Nanobody design against a YdhG-like domain-containing protein from Flavobacteriaceae

The site on this Flavobacteriaceae YdhG-like protein posed a mixed chemical problem. Aromatic and aliphatic side chains lay among lysines and arginines, so a binder had to cover greasy surface while accommodating the positive charges beside it. All structures, and all gains, losses and ties described here, were computed rather than measured.

Target sequence: MNPAENYILLKPEPYKSLLLDLQVLIEHTVPEAVLLYKWHLPFYYLNGKMFCFLNFRKTFVELSFPKGILLDDPNNQLTAGENRKNLCSLRYYNVEDIDTEIVIGFLKQLKNKL

Starting nanobody: QVQLVETGGGSVQAGDSLTLSCAASERISDLIAMGWYRQVPGKEREPVAALLVSIGSTNYADSVEGRFTISRDNAKNTMYLRMSSLKPEDTAVYYCAAEDVDSSSTGYAYWGQGTQVTVSS

Backbone model:
């Protein structure tokens, strides 16, 4: 079993379901992305470059974009990293919080800009 | 290219504390992640602690959680691993590793040369 998938499967609900839903969205939208286990987290690489990663932060799940500064976010859906670098994130507390169109939109936007 | 230099290794007794340092040739704030790995002879390197620099998130191996603390000093471009309540099984070569956001490689981390930690019972 891929260690990155094991990371996801070992999380308690609702966070396991959040991570699985995000995994499905990423792999459907960007099927060429490669899932690796790095820095104790599931990381997706596209064409050998860091694309996005998934993180469980105790009370929420995070889909993080290391180059999130490239994303147009007119509706302020993204949260900036604590150190205000290139990274931006989507944060989810409950399964119903995932807006499929928003997630797919950012994934496609980033793919086209990389 | 990021160059990493570990210092602070040594020989201590079980129960002691030790702090490792990793000096980076680039600003730590420009990295996406940094961390510590360790290797016992004849075994693969294993992850010990990681810092996701941009989000301030830290992650630890189960075997060190509660005993080890990763931290950083951006002014000195240095990451630290404070190791407390050391056990003989913590004996290993400790490696600093890092990855930046612009890496065009296949996702390989940059590595230091390693520093030996030996814990006697």
């Amino acid at each position: 079993m891929n260690p990155a998938e094991n990371y996801i499967l070992l999380k308690p609900e609702p966070y396991k379901s959040l991570l699985l839903d995000l995994q499905v969205l990423i792999e459907h939208t960007v099927p060429e992305a490669v899932l690796l286990y790095k820095w104790h987290l599931p990381f997706y690489y596209l064409n050998g470059k860091m694309f996005c990663f998934l993180n469980f932060r105790k009370t929420f799940v995070e889909l993080s974009f290391p180059k999130g500064i490239l994303l147009d976010d007119p509706n302020n859906q993204l949260t900036a990293g604590e150190n205000r670098k290139n990274l931006c994130s989507l944060r989810y507390y409950n399964v119903e919080d995932i807006d499929t169109e928003i997630v797919i939109g950012f994934l496609k936007q980033l793919k086209n800009k990389l | 290219q990021v160059q990493l230099v570990e210092t602070g290794g040594g020989s201590v007794q079980a129960g002691d504390s030790l702090t490792l340092s990793c000096a980076a040739s680039e600003r730590i704030s420009d990295l996406i992640a940094m961390g510590w790995y360790r290797q016992v002879p004849g075994k693969e390197r294993e992850p010990v602690a990681a810092l996701l620099v941009s989000i301030g998130s830290t992650n630890y191996a189960d075997s060190v959680e509660g005993r080890f603390t990763i931290s950083r000093d951006n002014a000195k471009n240095t990451m630290y691993l404070r190791m407390s309540s050391l056990k003989p099984e913590d004996t290993a070569v400790y490696y600093c590793a890092a990855e930046d956001v612009d890496s065009s490689s296949t996702g390989y981390a940059y590595w230091g040369q390693g520093t030996q930690v030996t814990v006697s019972s």

Residues were numbered sequentially along each chain, without an antibody numbering scheme. Every swap was in the binder, and each trial was compared with the template, the best design up to that point.

Trial 1, S103T in CDR3, was favored by the calculation. The serine had only grazed target G48 and K49, and the threonine made no lasting contact, so the interface did not explain the gain. T103 entered the template.

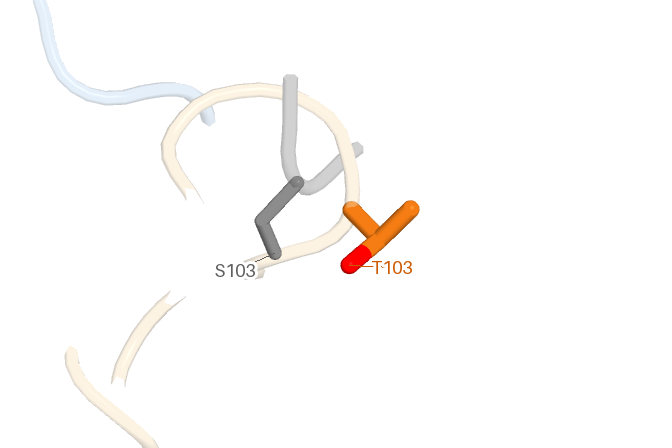
S103T, with no target residue near enough to draw; close-ups show the old side chain in gray, the new one in orange and target residues in blue. These views use one predicted model apiece and draw its polar contacts as dashes; the text goes by what most predictions agree on, which may be fewer bonds.

In trial 2, S54A in CDR2 left predicted affinity essentially unchanged. Alanine rested against target L87 as serine had, and its backbone hydrogen-bonded to target R84. The serine hydroxyl appeared dispensable, but the template stayed as it was.

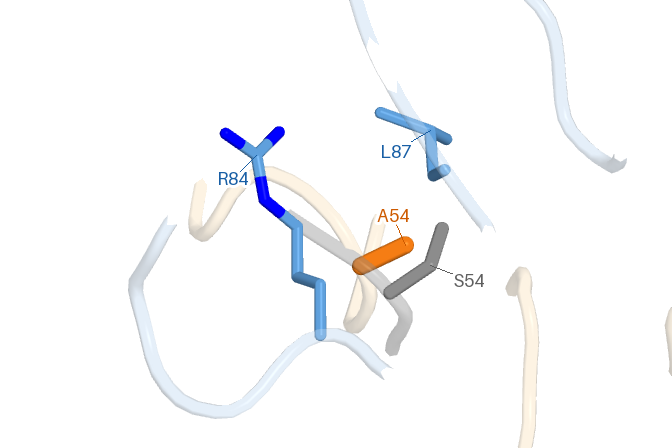
S54A with target R84 and L87.

Trial 3, G56D/E99R, was predicted to destabilize the complex severely. Binder G56 had no persistent contact, whereas E99 in CDR3 formed a salt bridge with target K38, hydrogen-bonded to W39 and Y45, and lay against M50. The variant could not be placed reliably on the target. A positive charge facing the lysine was a plausible cause, although G56D could have contributed.

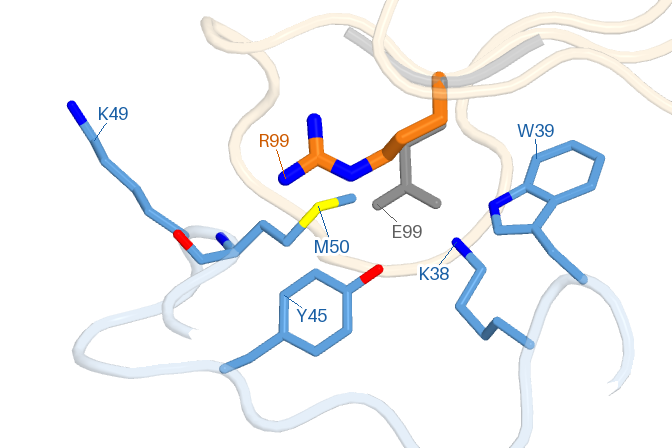
E99R, laid onto the earlier design's pose, with target K38, W39, Y45, K49 and M50.

With M34F/S54R/S57N/N59K in trial 4, predicted affinity decreased. Binder N57 and K59 both hydrogen-bonded to target N55, and K59 also reached L41 and the F56 backbone. Binder R54 traded target L87 for K85, while F34, like the methionine, scarcely met target W39. Adding positive charge near a basic surface may have outweighed the new bonds, but no swap was isolated.

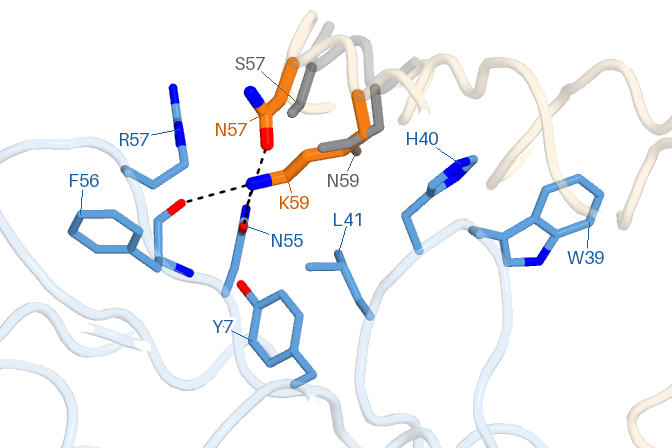
N59K and S57N with target residues including H40, L41, N55, F56 and R57.

Trial 5, S57D in CDR2, was neither favored nor disfavored by the calculation. Where serine had just brushed target N55, aspartate hydrogen-bonded to it and lay against target R57, without forming a salt bridge. The cost of stripping water from a carboxylate may have cancelled the benefit. The template kept serine.

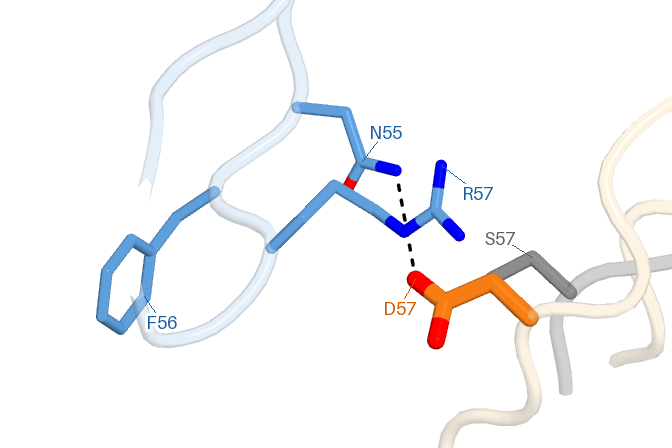
S57D with target N55, F56 and R57.

In trial 6, L52F sharply decreased predicted affinity. This CDR2 leucine had nestled against target L41 and F53, and with phenylalanine no dependable binding geometry emerged. Both side chains are hydrophobic, so the likely problem was fitting a larger, rigid ring into the space.

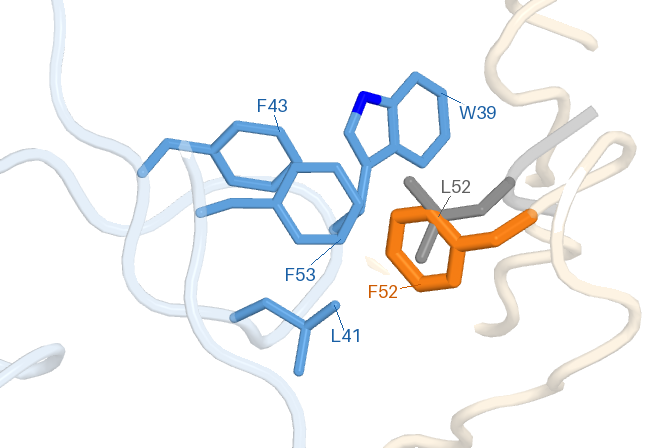
L52F with target W39, L41, F43 and F53.

Trial 7, A97V at the base of CDR3, was disfavored by the calculation. Alanine had sat against target W39, but the larger valine made only glancing contact. The branched side chain probably disturbed a close fit around the tryptophan.

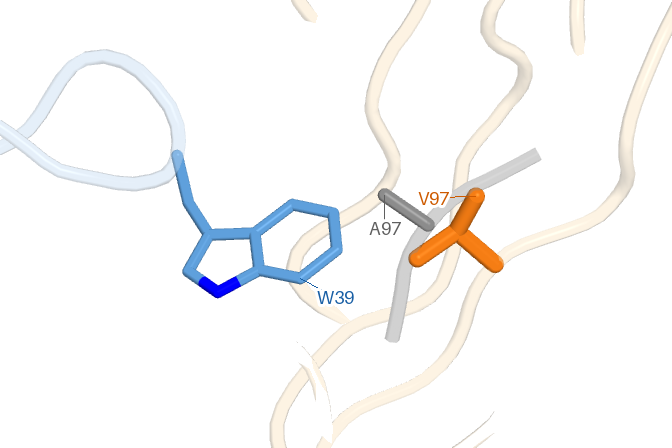
A97V with target W39.

S54V/S57R/V101I/D102E, in trial 8, was predicted to destabilize the complex. Binder V54 added contact with target F53, binder R57 hydrogen-bonded to target N55, and E102 paired with target K49 as well as K67. However, binder positions 32 and 101 both lost target P66, and the backbone bond from binder G107 to target K38 disappeared. These losses may have mattered more, though they could not be traced to one swap.

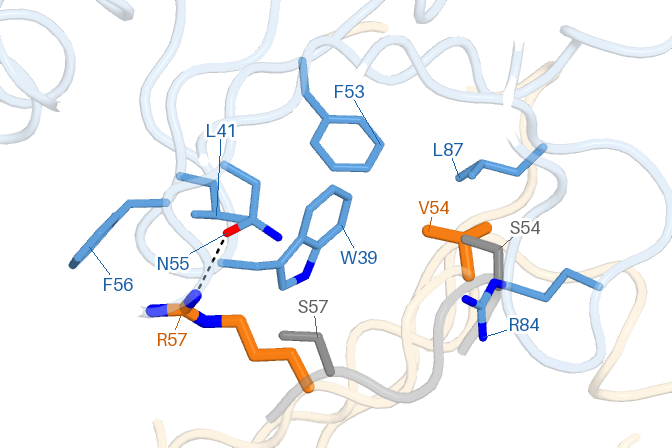
S54V and S57R with target residues including F53, N55, R84 and L87.

Predicted affinity increased in trial 9 with D30N/S54A/G107D. The swapped positions behaved much as before: 30 had no stable partner, 54 lay on target L87, and 107 kept its backbone bond to target K38. Neighboring binder Y108, however, gained packing against target L36 and Y45 and a backbone bond to K38, suggesting that CDR3 had settled more closely. Since S54A alone had been neutral, the gain probably involved at least one of the other swaps. All three were carried forward.

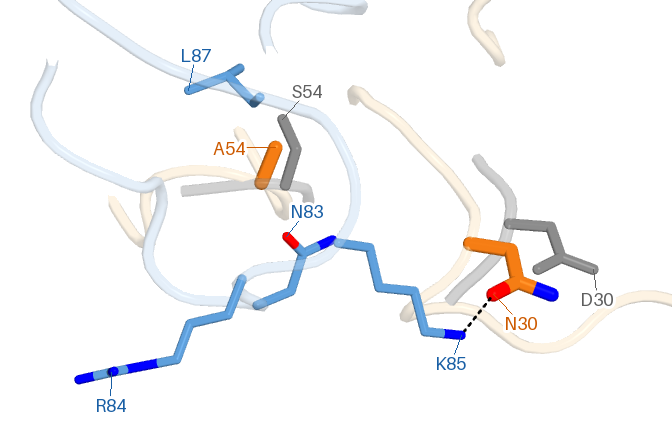
S54A and D30N with target N83, R84, K85 and L87.

Trial 10, A97L/D100F/D102W, was strongly disfavored by the calculation. Binder L97 still touched target W39, but F100 found no partner where aspartate had skimmed target M50, and W102 gave up the salt bridge to target K67. Binder Y37 also came off target W39, and D107 lost its bond to target K38. The added bulk seemed to loosen the interface without finding new surface to cover.

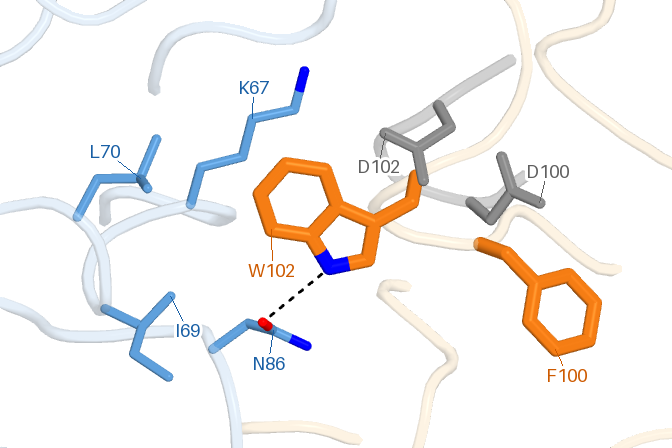
D102W and D100F with target K67, I69, L70 and N86.

In trial 11, G56N/S57I was predicted to stabilize the complex. Position 56 remained at the fringe of target E82, while isoleucine leaned on target R57, which serine had hardly reached. Binder I55 gained a backbone bond to that arginine and binder P47 met target Y37, though D107 lost its bond to target K38. Isoleucine may have suited the arginine's hydrocarbon stem, but neither swap was tested alone. Both joined the template.

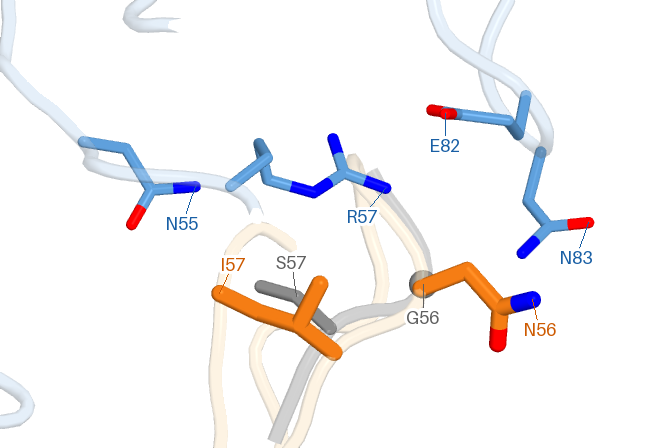
S57I and G56N with target N55, R57, E82 and N83.

Trial 12, L31I/L52M/E99N, brought a large decrease in predicted affinity. Binder N99 still lay against target W39, but lacked the glutamate's salt bridge to K38 and hydrogen bonds to W39 and Y45. Position 31 lost its backbone bond to target R84, while M52 extended to target F43. The binder shifted, forming some new hydrogen bonds but pulling its Y37 off target W39. Removal of the carboxylate was a likely contributor.

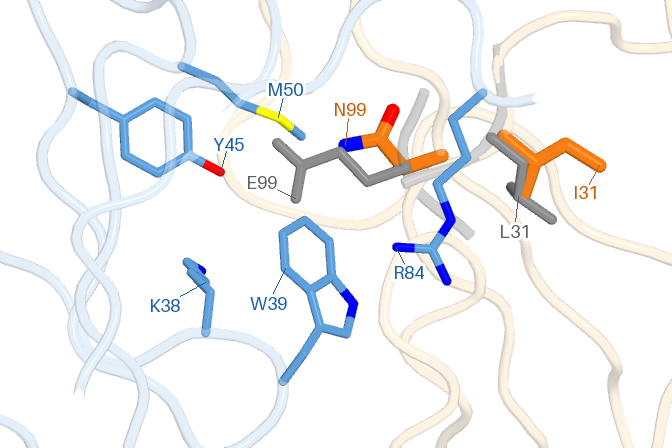
E99N and L31I with target K38, W39, Y45, M50 and R84.

The calculation disfavored D100G/V101I in trial 13. Position 100 stayed in marginal contact with target M50, and isoleucine added target N86 to the P66 and K67 that valine had covered. Elsewhere, binder L52 gained target F43, but hydrogen bonds from binder N30 to target N86 and from binder Y37 to the target W39 backbone were lost. Glycine may also have made the loop more flexible.

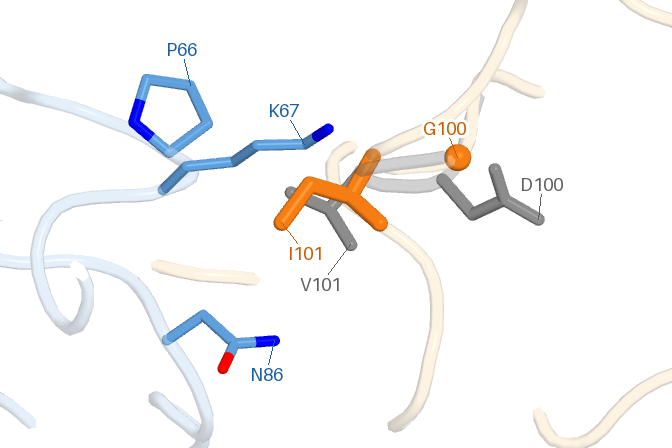
V101I and D100G with target P66, K67 and N86.

In trial 14, E99D was predicted to destabilize the complex. Aspartate kept the salt bridge to target K38 and the hydrogen bond to W39, but no longer reached Y45 or M50. Binder N30 and Y37 again lost their hydrogen bonds. With charge preserved, this single swap suggested that glutamate's extra methylene mattered too.

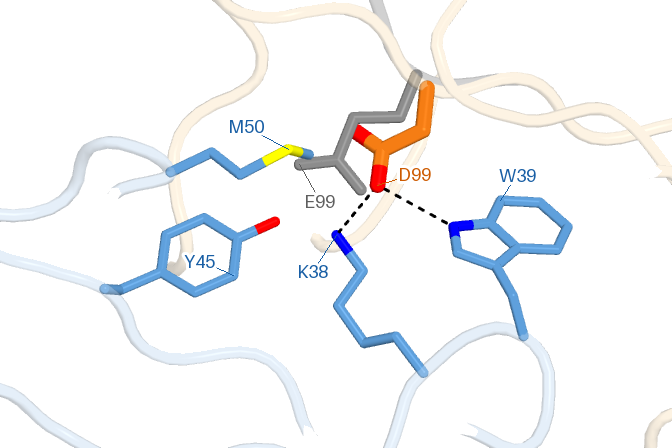
E99D with target K38, W39, Y45 and M50.

Trial 15, N56G/D100G/V101I/A109E, increased predicted affinity. Binder E109 formed a salt bridge with target K38, where alanine had made no regular contact. Binder I101 moved off target P66 to lie against M50, K67 and N86, and neither glycine held a partner. Binder D107 now touched target K49, hydrogen-bonded to the M50 backbone and paired with K67, although binder I55 lost its bond to target R57. Because D100G/V101I alone had been disfavored, the difference lay in A109E, the return to G56, or their interplay with that pair. All four swaps were kept.

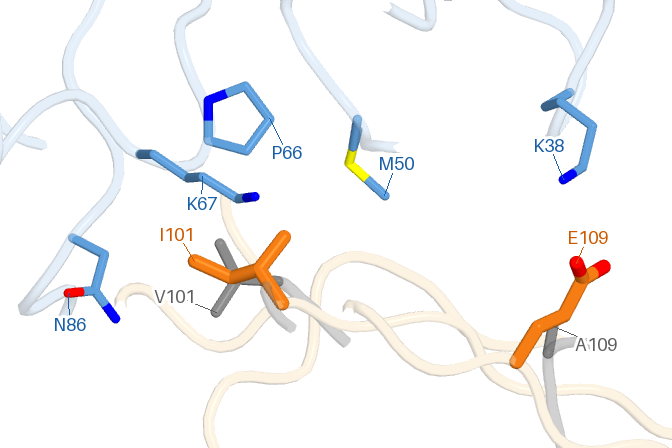
V101I and A109E with target K38, M50, P66, K67 and N86.

Trial 16, L52I/I55Y/D107Y, was heavily disfavored by the calculation. Binder Y55 spread beyond target F53 and L87 to R57, E62 and E82, and hydrogen-bonded to S64. Yet binder I52 lost target W39, and Y107 retained only target K49, forfeiting the K67 salt bridge and the M50 backbone bond. The broader CDR2 contact apparently could not make up for these losses.

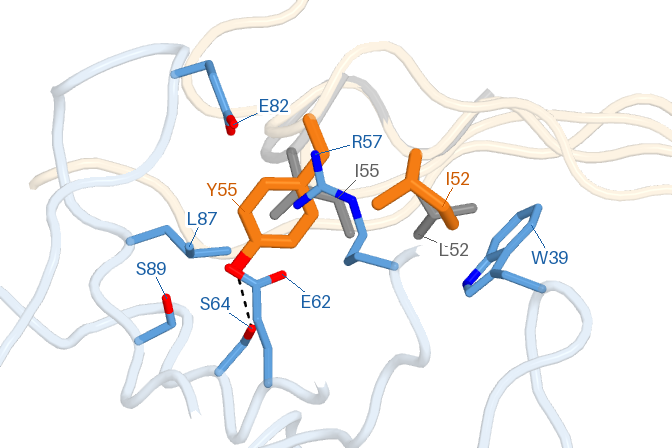
I55Y and L52I with target residues including W39, R57, E62, S64, E82 and L87.

The best design was therefore that of trial 15, carrying D30N/S54A/S57I/D100G/V101I/S103T/G107D/A109E. The calculation favored it over the start by a wide margin and modelled its interface with confidence.

Final nanobody: QVQLVETGGGSVQAGDSLTLSCAASERISNLIAMGWYRQVPGKEREPVAALLVAIGITNYADSVEGRFTISRDNAKNTMYLRMSSLKPEDTAVYYCAAEGIDTSSTDYEYWGQGTQVTVSS

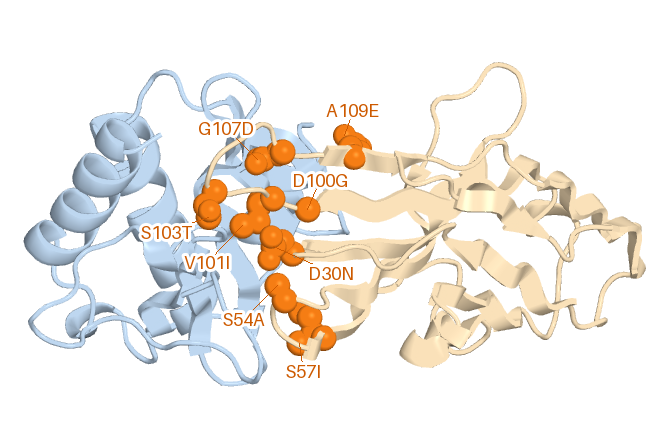
The final complex, with the target in pale blue, the binder in pale orange and side chains that differ from the start as orange spheres.

The predictions favored a close-fitting hydrophobic surround for target W39, supplied by binder A33, Y37, A50, L52 and A97. Single swaps supported alanine over valine at 97 and leucine over phenylalanine at 52. Further aliphatic contacts came from binder I32 on target F43, M50 and P66, I55 on F53 and L87, I57 on R57, and I101 on M50, K67 and N86.

Toward the target's lysines, the predictions favored acidic CDR3 side chains. Binder position 99 did best as glutamate, long enough to link target K38, W39 and Y45. Binder E109 facing K38 and D107 facing K67 fitted the same pattern, though neither was tested alone. The changes to avoid were shortening or removing the acid at 99, adding bulk at 52 or 97 and, on evidence from combined swaps only, introducing positive charges or replacing CDR3 acids with aromatic rings.